User: The target is Elicitor-responsive protein 1 from Poaceae.

Target sequence: MAGSGVLEVHLVDAKGLTGNDFLGEIGKIDPYVVVQYRSQERKSSVARDQGKNPSWNEVFKFQINSTAATGQHKLFLRLMDHDTFSRDDFLGEATINVTDLISLGMEHGTWEMSESKHRVVLADKTYHGEIRVSLTFTASAKAQDHAEQVGGWAHSFRQ

Starting minibinder: QFTLEDFLEGDYEDDEELYRKFDQYIEDNPEKAGGRTRSNPNKYYSLFLEYRTLKMEYDDYKEQ

Predicted starting complex, target first:
Amino acid sequence: MAGSGVLEVHLVDAKGLTGNDFLGEIGKIDPYVVVQYRSQERKSSVARDQGKNPSWNEVFKFQINSTAATGQHKLFLRLMDHDTFSRDDFLGEATINVTDLISLGMEHGTWEMSESKHRVVLADKTYHGEIRVSLTFTASAKAQDHAEQVGGWAHSFRQ
Amino acid sequence: QFTLEDFLEGDYEDDEELYRKFDQYIEDNPEKAGGRTRSNPNKYYSLFLEYRTLKMEYDDYKEQ
Repeated sequence: MAGSGVLEVHLVDAKGLTGNDFLGEIGKIDPYVVVQYRSQERKSSVARDQGKNPSWNEVFKFQINSTAATGQHKLFLRLMDHDTFSRDDFLGEATINVTDLISLGMEHGTWEMSESKHRVVLADKTYHGEIRVSLTFTASAKAQDHAEQVGGWAHSFRQ
Repeated sequence: QFTLEDFLEGDYEDDEELYRKFDQYIEDNPEKAGGRTRSNPNKYYSLFLEYRTLKMEYDDYKEQ
């Protein structure tokens, strides 16, 4: 079903993150998250001095267009280690299928995936750590300048 | 020769298939790796993520 809306991502925290075994050093990562939906990216702040259990409590918003309704919709949460003097390192990634969230939000006006933990997948495809997020999708109607609903022909925001 | 166009035009079921096609592209075009190889898995995976983003940009462009 064609439509548009806003995907809101509440990035809470992560636990049990690791560097690779070669680096081995505790307390040496400063993680941040790149949140990606299709070609849109948002970056969290860098969690400094929090070790392998960072907390962000940040909200990110993505515009979802109706032509993106075909196929699977995935949200990527890419953990990166910030380094002032070298390239940031990939720490792992969680992937969330948001296809049903978007579909249900289009049907009901808004829909929420309650806060939950998602496994972090490393470059070697093993799992280590988890990232906690909640998600909300709110459908948008065309002709938003009729939000008061006075015209009678405007698209209903509460579809 | 598996080209960039071949990679971008593909319709992939999942990230595993996308990764295999990325890997094939780099094998056919090793200069595009910028020295990143499978012997450094973390950097090679980061290169893959760059190509995944490029594929998503291409797909978004086609949908407009």

The structures and effects on binding are computational predictions, and none has been measured experimentally.

What does M56D do to the starting template?

Advisor: It ranks far worse. Met56, on the binder's third helix, rests against target Arg38 and Phe76, whereas with aspartate the model finds no reliable binding arrangement. A short, charged side chain is probably costly to bury beside an aromatic ring.

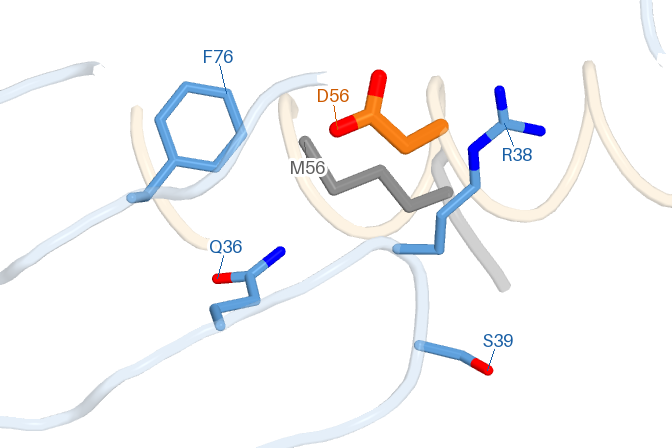
M56D near target Gln36, Arg38, Ser39 and Phe76, with the old side chain in gray, the new one in orange and target residues in blue. Here and below, any dashes link polar atoms that lie close in one sampled model; the description keeps to bonds found in a majority of the models.

User: And E63K, near the end of that helix?

Advisor: This is computed to be unfavorable. Binder Glu63 forms a salt bridge with target Arg38 and touches target Thr67. Lysine loses both and puts a positive charge near the arginine, likely turning attraction into repulsion.

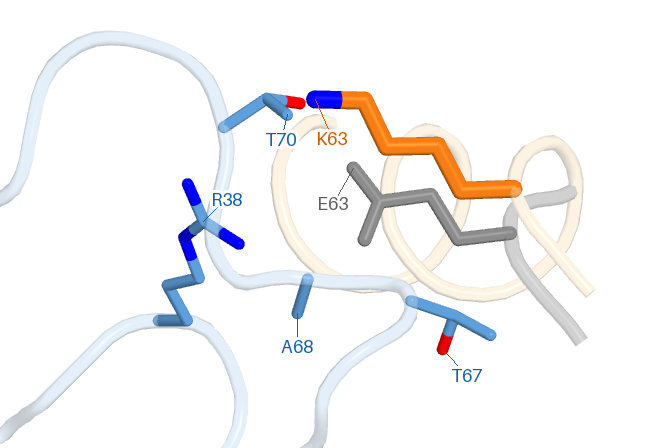
E63K beside target Arg38, Thr67 and Ala68.

User: How does P41A fare?

Advisor: It ranks about the same, so the template keeps proline. Either residue at this third-helix position only grazes target Ala123, leaving little to gain or lose.

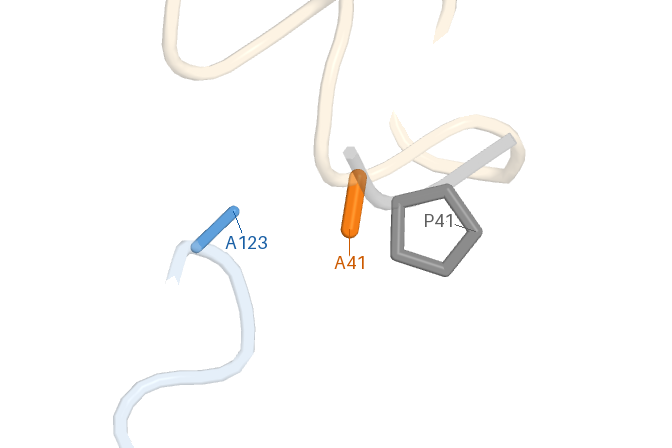
P41A next to target Ala123.

User: What about L49H, in the middle of the third helix?

Advisor: It comes out behind in the prediction. Histidine meets target Arg78 and Phe90 as leucine does, but the binder shifts. New polar contacts appear, including salt bridges from binder Lys43 to target Asp89 and binder Glu50 to target Arg87, yet they do not compensate. The site may prefer an aliphatic side chain to a polar ring.

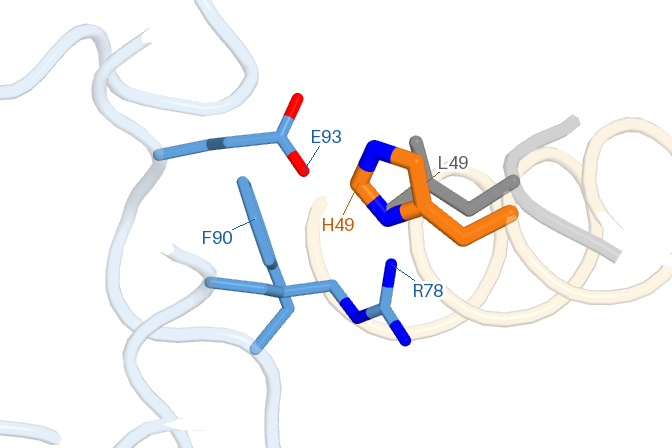
L49H with target Arg78, Phe90 and Glu93.

User: What happens with S46M, a turn earlier?

Advisor: The design ranks better and becomes the template. Binder Ser46 hardly reaches target Phe90, while methionine lies against the ring. The longer, nonpolar side chain plausibly covers hydrophobic surface that serine leaves open.

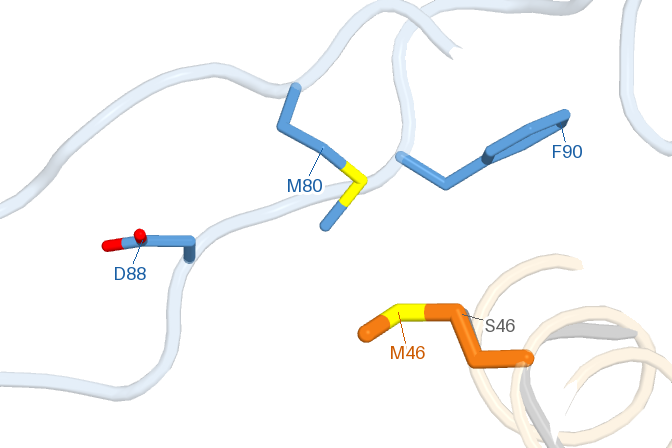
S46M near target Met80, Asp88 and Phe90.

User: And D15R, on the second helix?

Advisor: By the model, it is less likely to bind. Binder Asp15 touches target Phe76 in this template, but arginine finds no lasting partner. Binder Glu16 gains a salt bridge to target Lys125, while binder Asp60 loses its hydrogen bonds to target Ser39. A positive charge may sit poorly near target Lys74.

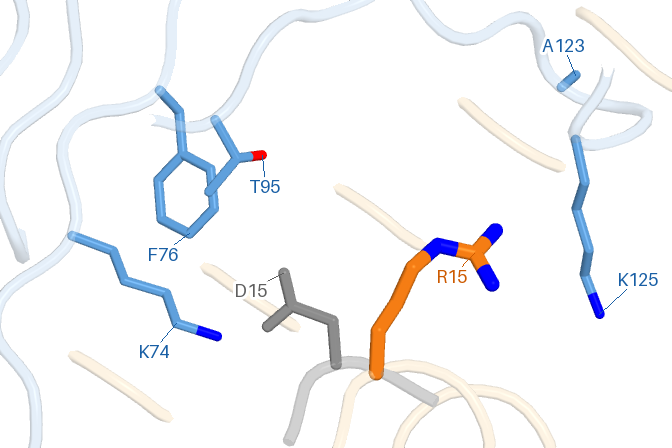
D15R with target Lys74, Phe76 and Lys125.

User: How does L49I compare with the template?

Advisor: It comes out ahead in the prediction, making the template S46M+L49I. Isoleucine keeps the contact with target Arg78 but gives up target Phe90. Binder Met46 now also reaches target Arg78 and Met80, and binder Tyr19 meets target Lys125, although binder Asp60 lets go of target Ser39. The branched, still nonpolar side chain may help its neighbors settle.

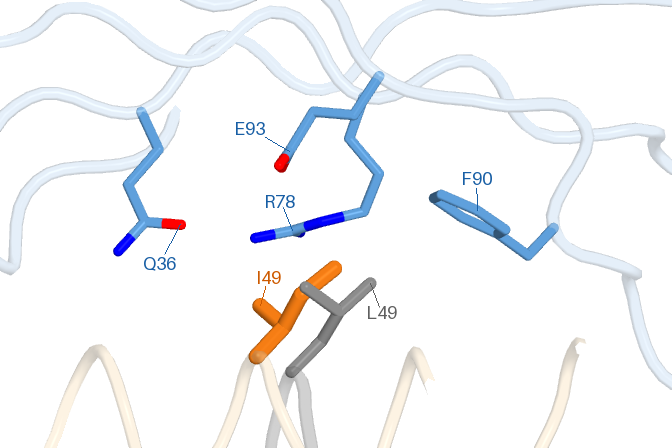
L49I among target Gln36, Arg78, Phe90 and Glu93.

User: What does M56A do?

Advisor: The ranking is essentially unchanged, and methionine stays. Alanine still touches target Arg38 but no longer reaches target Phe76. New hydrogen bonds, from binder Tyr45 to target Glu93 and binder Asp60 to target Ser39, may offset that loss. This suggests that aspartate's trouble here is its charge more than its size.

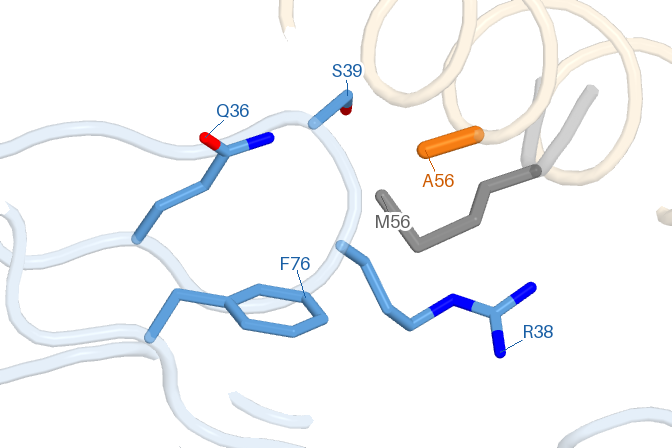
M56A beside target Arg38, Ser39 and Phe76.

User: And N42I, early in the third helix?

Advisor: That substitution ranks worse. Binder Asn42 nestles against target Asp89 and Phe90, hydrogen bonding to the former and to the backbone of the latter. Isoleucine's side chain cannot make those bonds and touches target Ala123 instead, while binder Met46 loses target Arg78 and Met80. The amide appears to anchor this end of the helix.

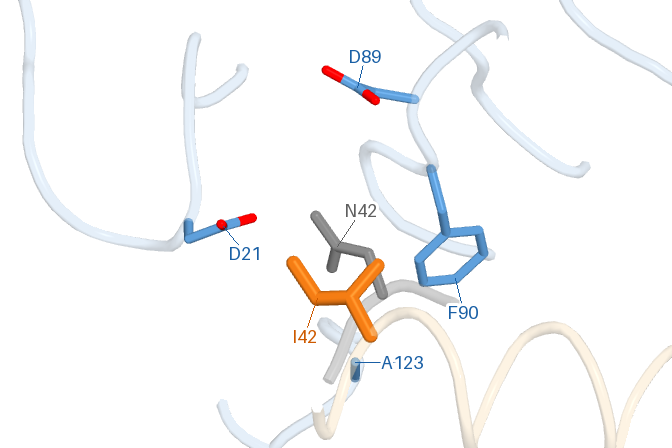
N42I with target Asp89, Phe90 and Ala123.

User: What is the outcome for R52E?

Advisor: It is computed to be strongly unfavorable. Binder Arg52, midway along the third helix, lies against target Phe76 and forms a salt bridge with target Glu93, despite the nearby positive charge of target Arg78. With glutamate, no dependable complex emerges, probably in part because an acid now faces an acid.

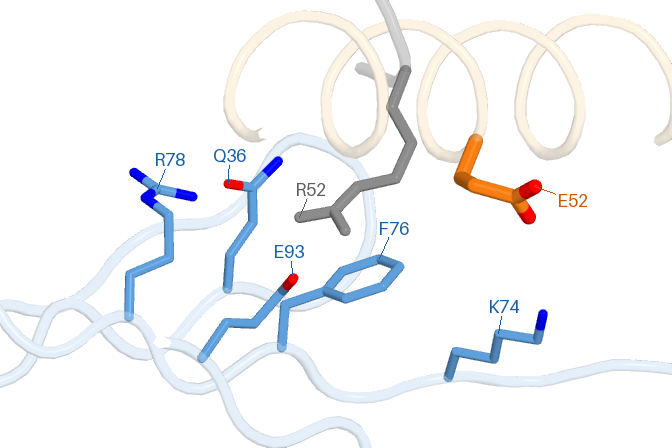
R52E near target Phe76, Arg78 and Glu93.

User: And R52Q at the same position?

Advisor: It also ranks far worse. Glutamine retains the contact with target Phe76 and removes the like charge beside target Arg78, but loses the salt bridge to target Glu93. Together, these trials suggest that the bridge is worth much more than any repulsion costs.

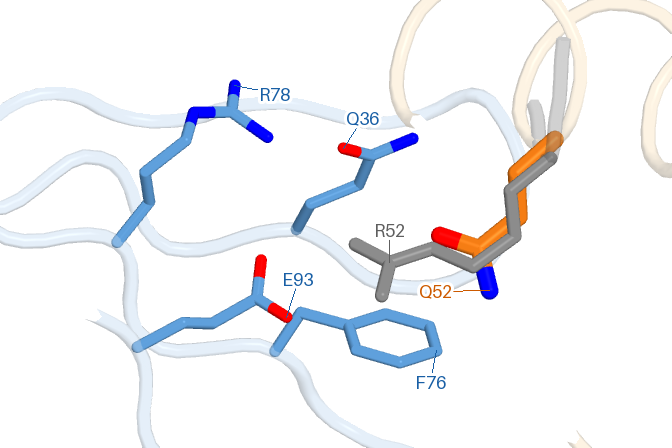
R52Q with target Gln36, Phe76, Arg78 and Glu93.

User: How about P41R?

Advisor: This one falls behind in the prediction. Where proline skims target Ala123, arginine leans on target Asp124. Binder Glu63 gains a salt bridge to target Arg38, but binder Met46 loses target Arg78 and binder Glu57 loses target Ser39. These mixed changes do not clearly explain the result.

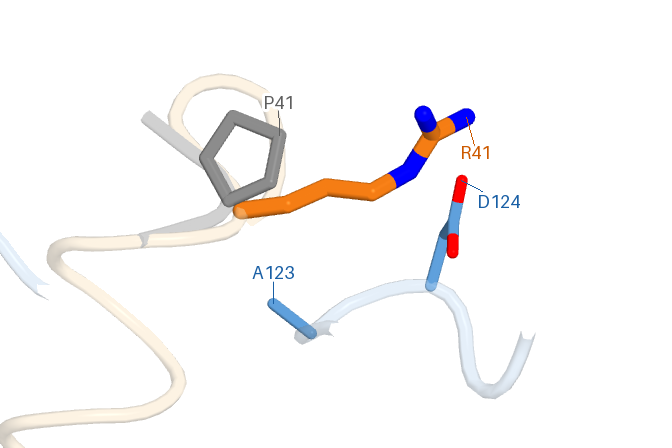
P41R beside target Ala123 and Asp124.

User: What does the Y45L trial show?

Advisor: The design is much less likely to bind, by the model. On the third helix, binder Tyr45 spans target Phe90, Ala123 and Lys125. Leucine misses the lysine, as does binder Tyr19 now, and binder Asn42 loses its hydrogen bonds to target Asp89 and Phe90. The broad ring may hold this whole region in place.

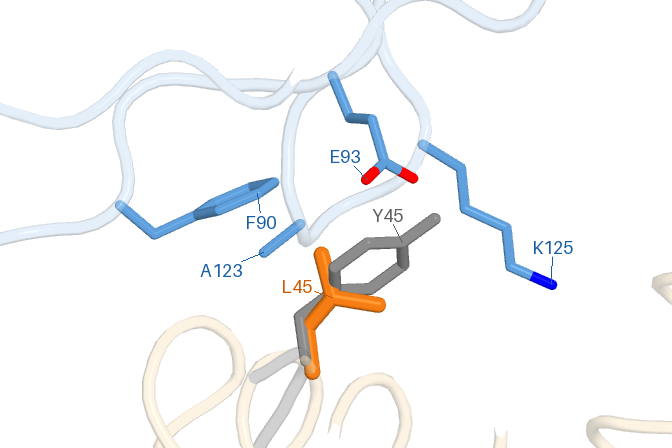
Y45L among target Phe90, Ala123 and Lys125.

User: And M56F?

Advisor: It is computed to be favorable, so the template becomes S46M+L49I+M56F. Phenylalanine contacts target Arg38 and Phe76 just as methionine does, although binder Tyr19 loses target Lys125 and binder Asn42 loses its hydrogen bond to target Asp89. A flat, rigid ring may fit better against the arginine and the aromatic side chain.

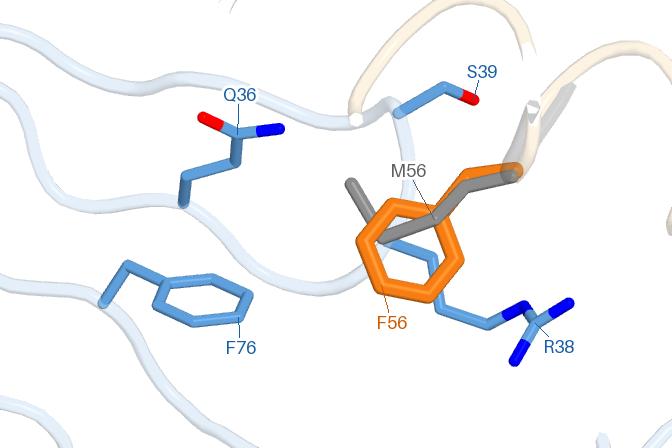
M56F near target Arg38 and Phe76, with the old binder laid onto the new pose.

User: What happens with Y58D?

Advisor: It comes out far behind in the prediction. Neither residue at this third-helix position holds a stable target contact, yet the binder shifts, with its Ile49 reaching target Phe90 and its Asp60 bonding to target Ser39. Those gains do not explain the drop. Tyrosine may support the binder's own fold.

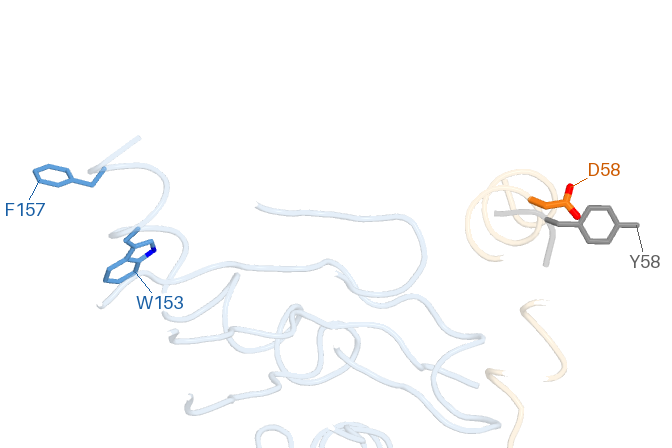
Y58D with target Trp153 and Phe157.

User: How does L54A do?

Advisor: It ranks level with the template, which keeps leucine. Neither side chain at this third-helix site consistently touches the target, so the bulk seems dispensable.

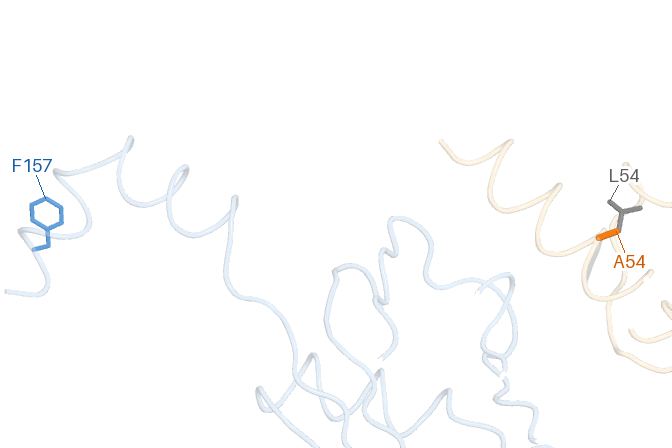
L54A with target Phe157.

User: What about D15E?

Advisor: It is computed to be about neutral and is not carried forward. In the current template, binder Asp15 forms a salt bridge with target Lys74. Glutamate loses it and approaches the like-charged target Glu93, so that bridge seems to contribute little.

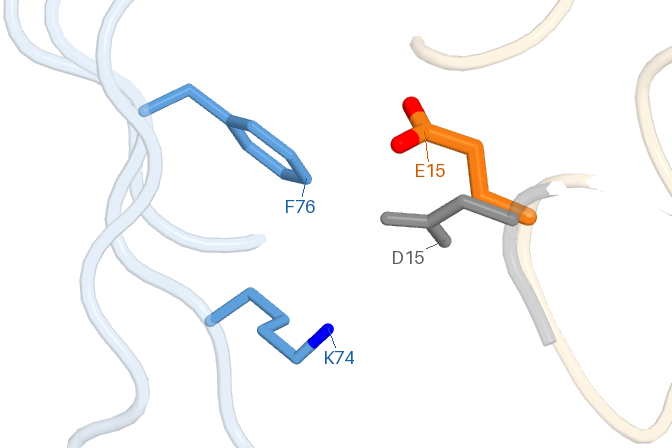
D15E near target Lys74 and Phe76.

User: And D15I?

Advisor: Again the prediction is roughly even, and aspartate stays. Isoleucine trades the salt bridge to target Lys74 for nonpolar contact with target Phe76, while binder Asp60 gains a hydrogen bond to target Ser39. These changes may balance out.

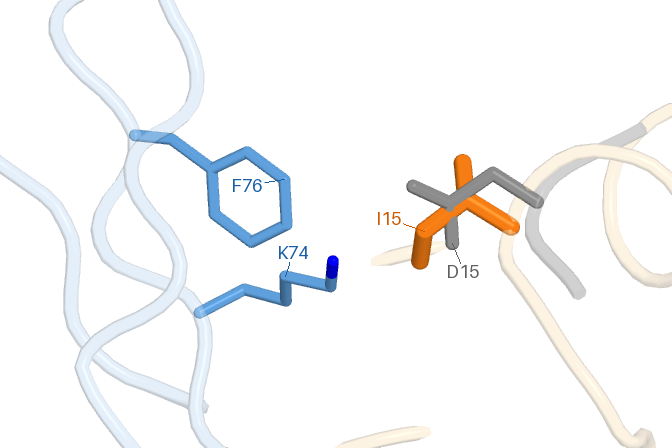
D15I beside target Lys74 and Phe76.

User: Which design is best overall, and what does this target want from a binder?

Advisor: The best is S46M+L49I+M56F, which ranks far better than the start and has a confidently predicted interface.

Final sequence: QFTLEDFLEGDYEDDEELYRKFDQYIEDNPEKAGGRTRSNPNKYYMLFIEYRTLKFEYDDYKEQ

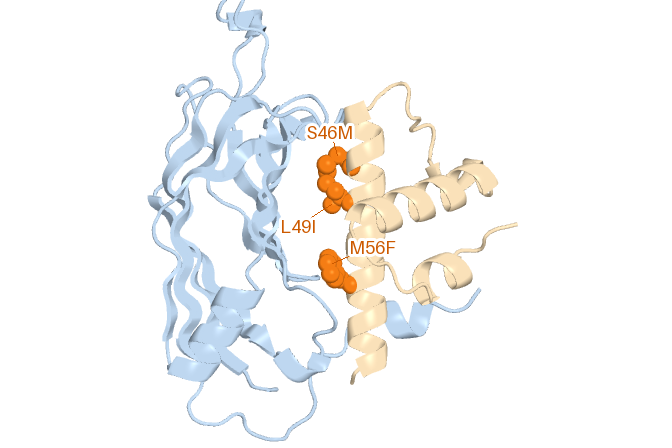
The final complex, with the target in pale blue, the binder in pale orange and the side chains of S46M+L49I+M56F as orange spheres.

The predictions favor a helix that lays nonpolar side chains across the target's strands: methionine at binder position 46 against target Arg78, Met80 and Phe90, isoleucine at 49 against target Arg78, and phenylalanine at 56 against target Arg38 and Phe76. They also favor keeping binder Tyr45 over target Phe90 and Ala123, binder Arg52 paired with target Glu93, and binder Asn42 bonded to the backbone of target Phe90.

Acidic residues appear to suit the end of the helix, where binder Asp60 pairs with target Arg38. That bridge and the hydrogen bond from binder Thr53 to target Gln36 are present in the model, though no trial substitutes either binder residue.

The predictions argue against aspartate at binder positions 56 or 58, glutamate or glutamine at 52, leucine at 45, isoleucine at 42, histidine at 49, and positive charge at 15, 41 or 63. Alanine at 41, 54 or 56 and glutamate or isoleucine at 15 are tolerated in the templates where they are tried, but bring no predicted gain.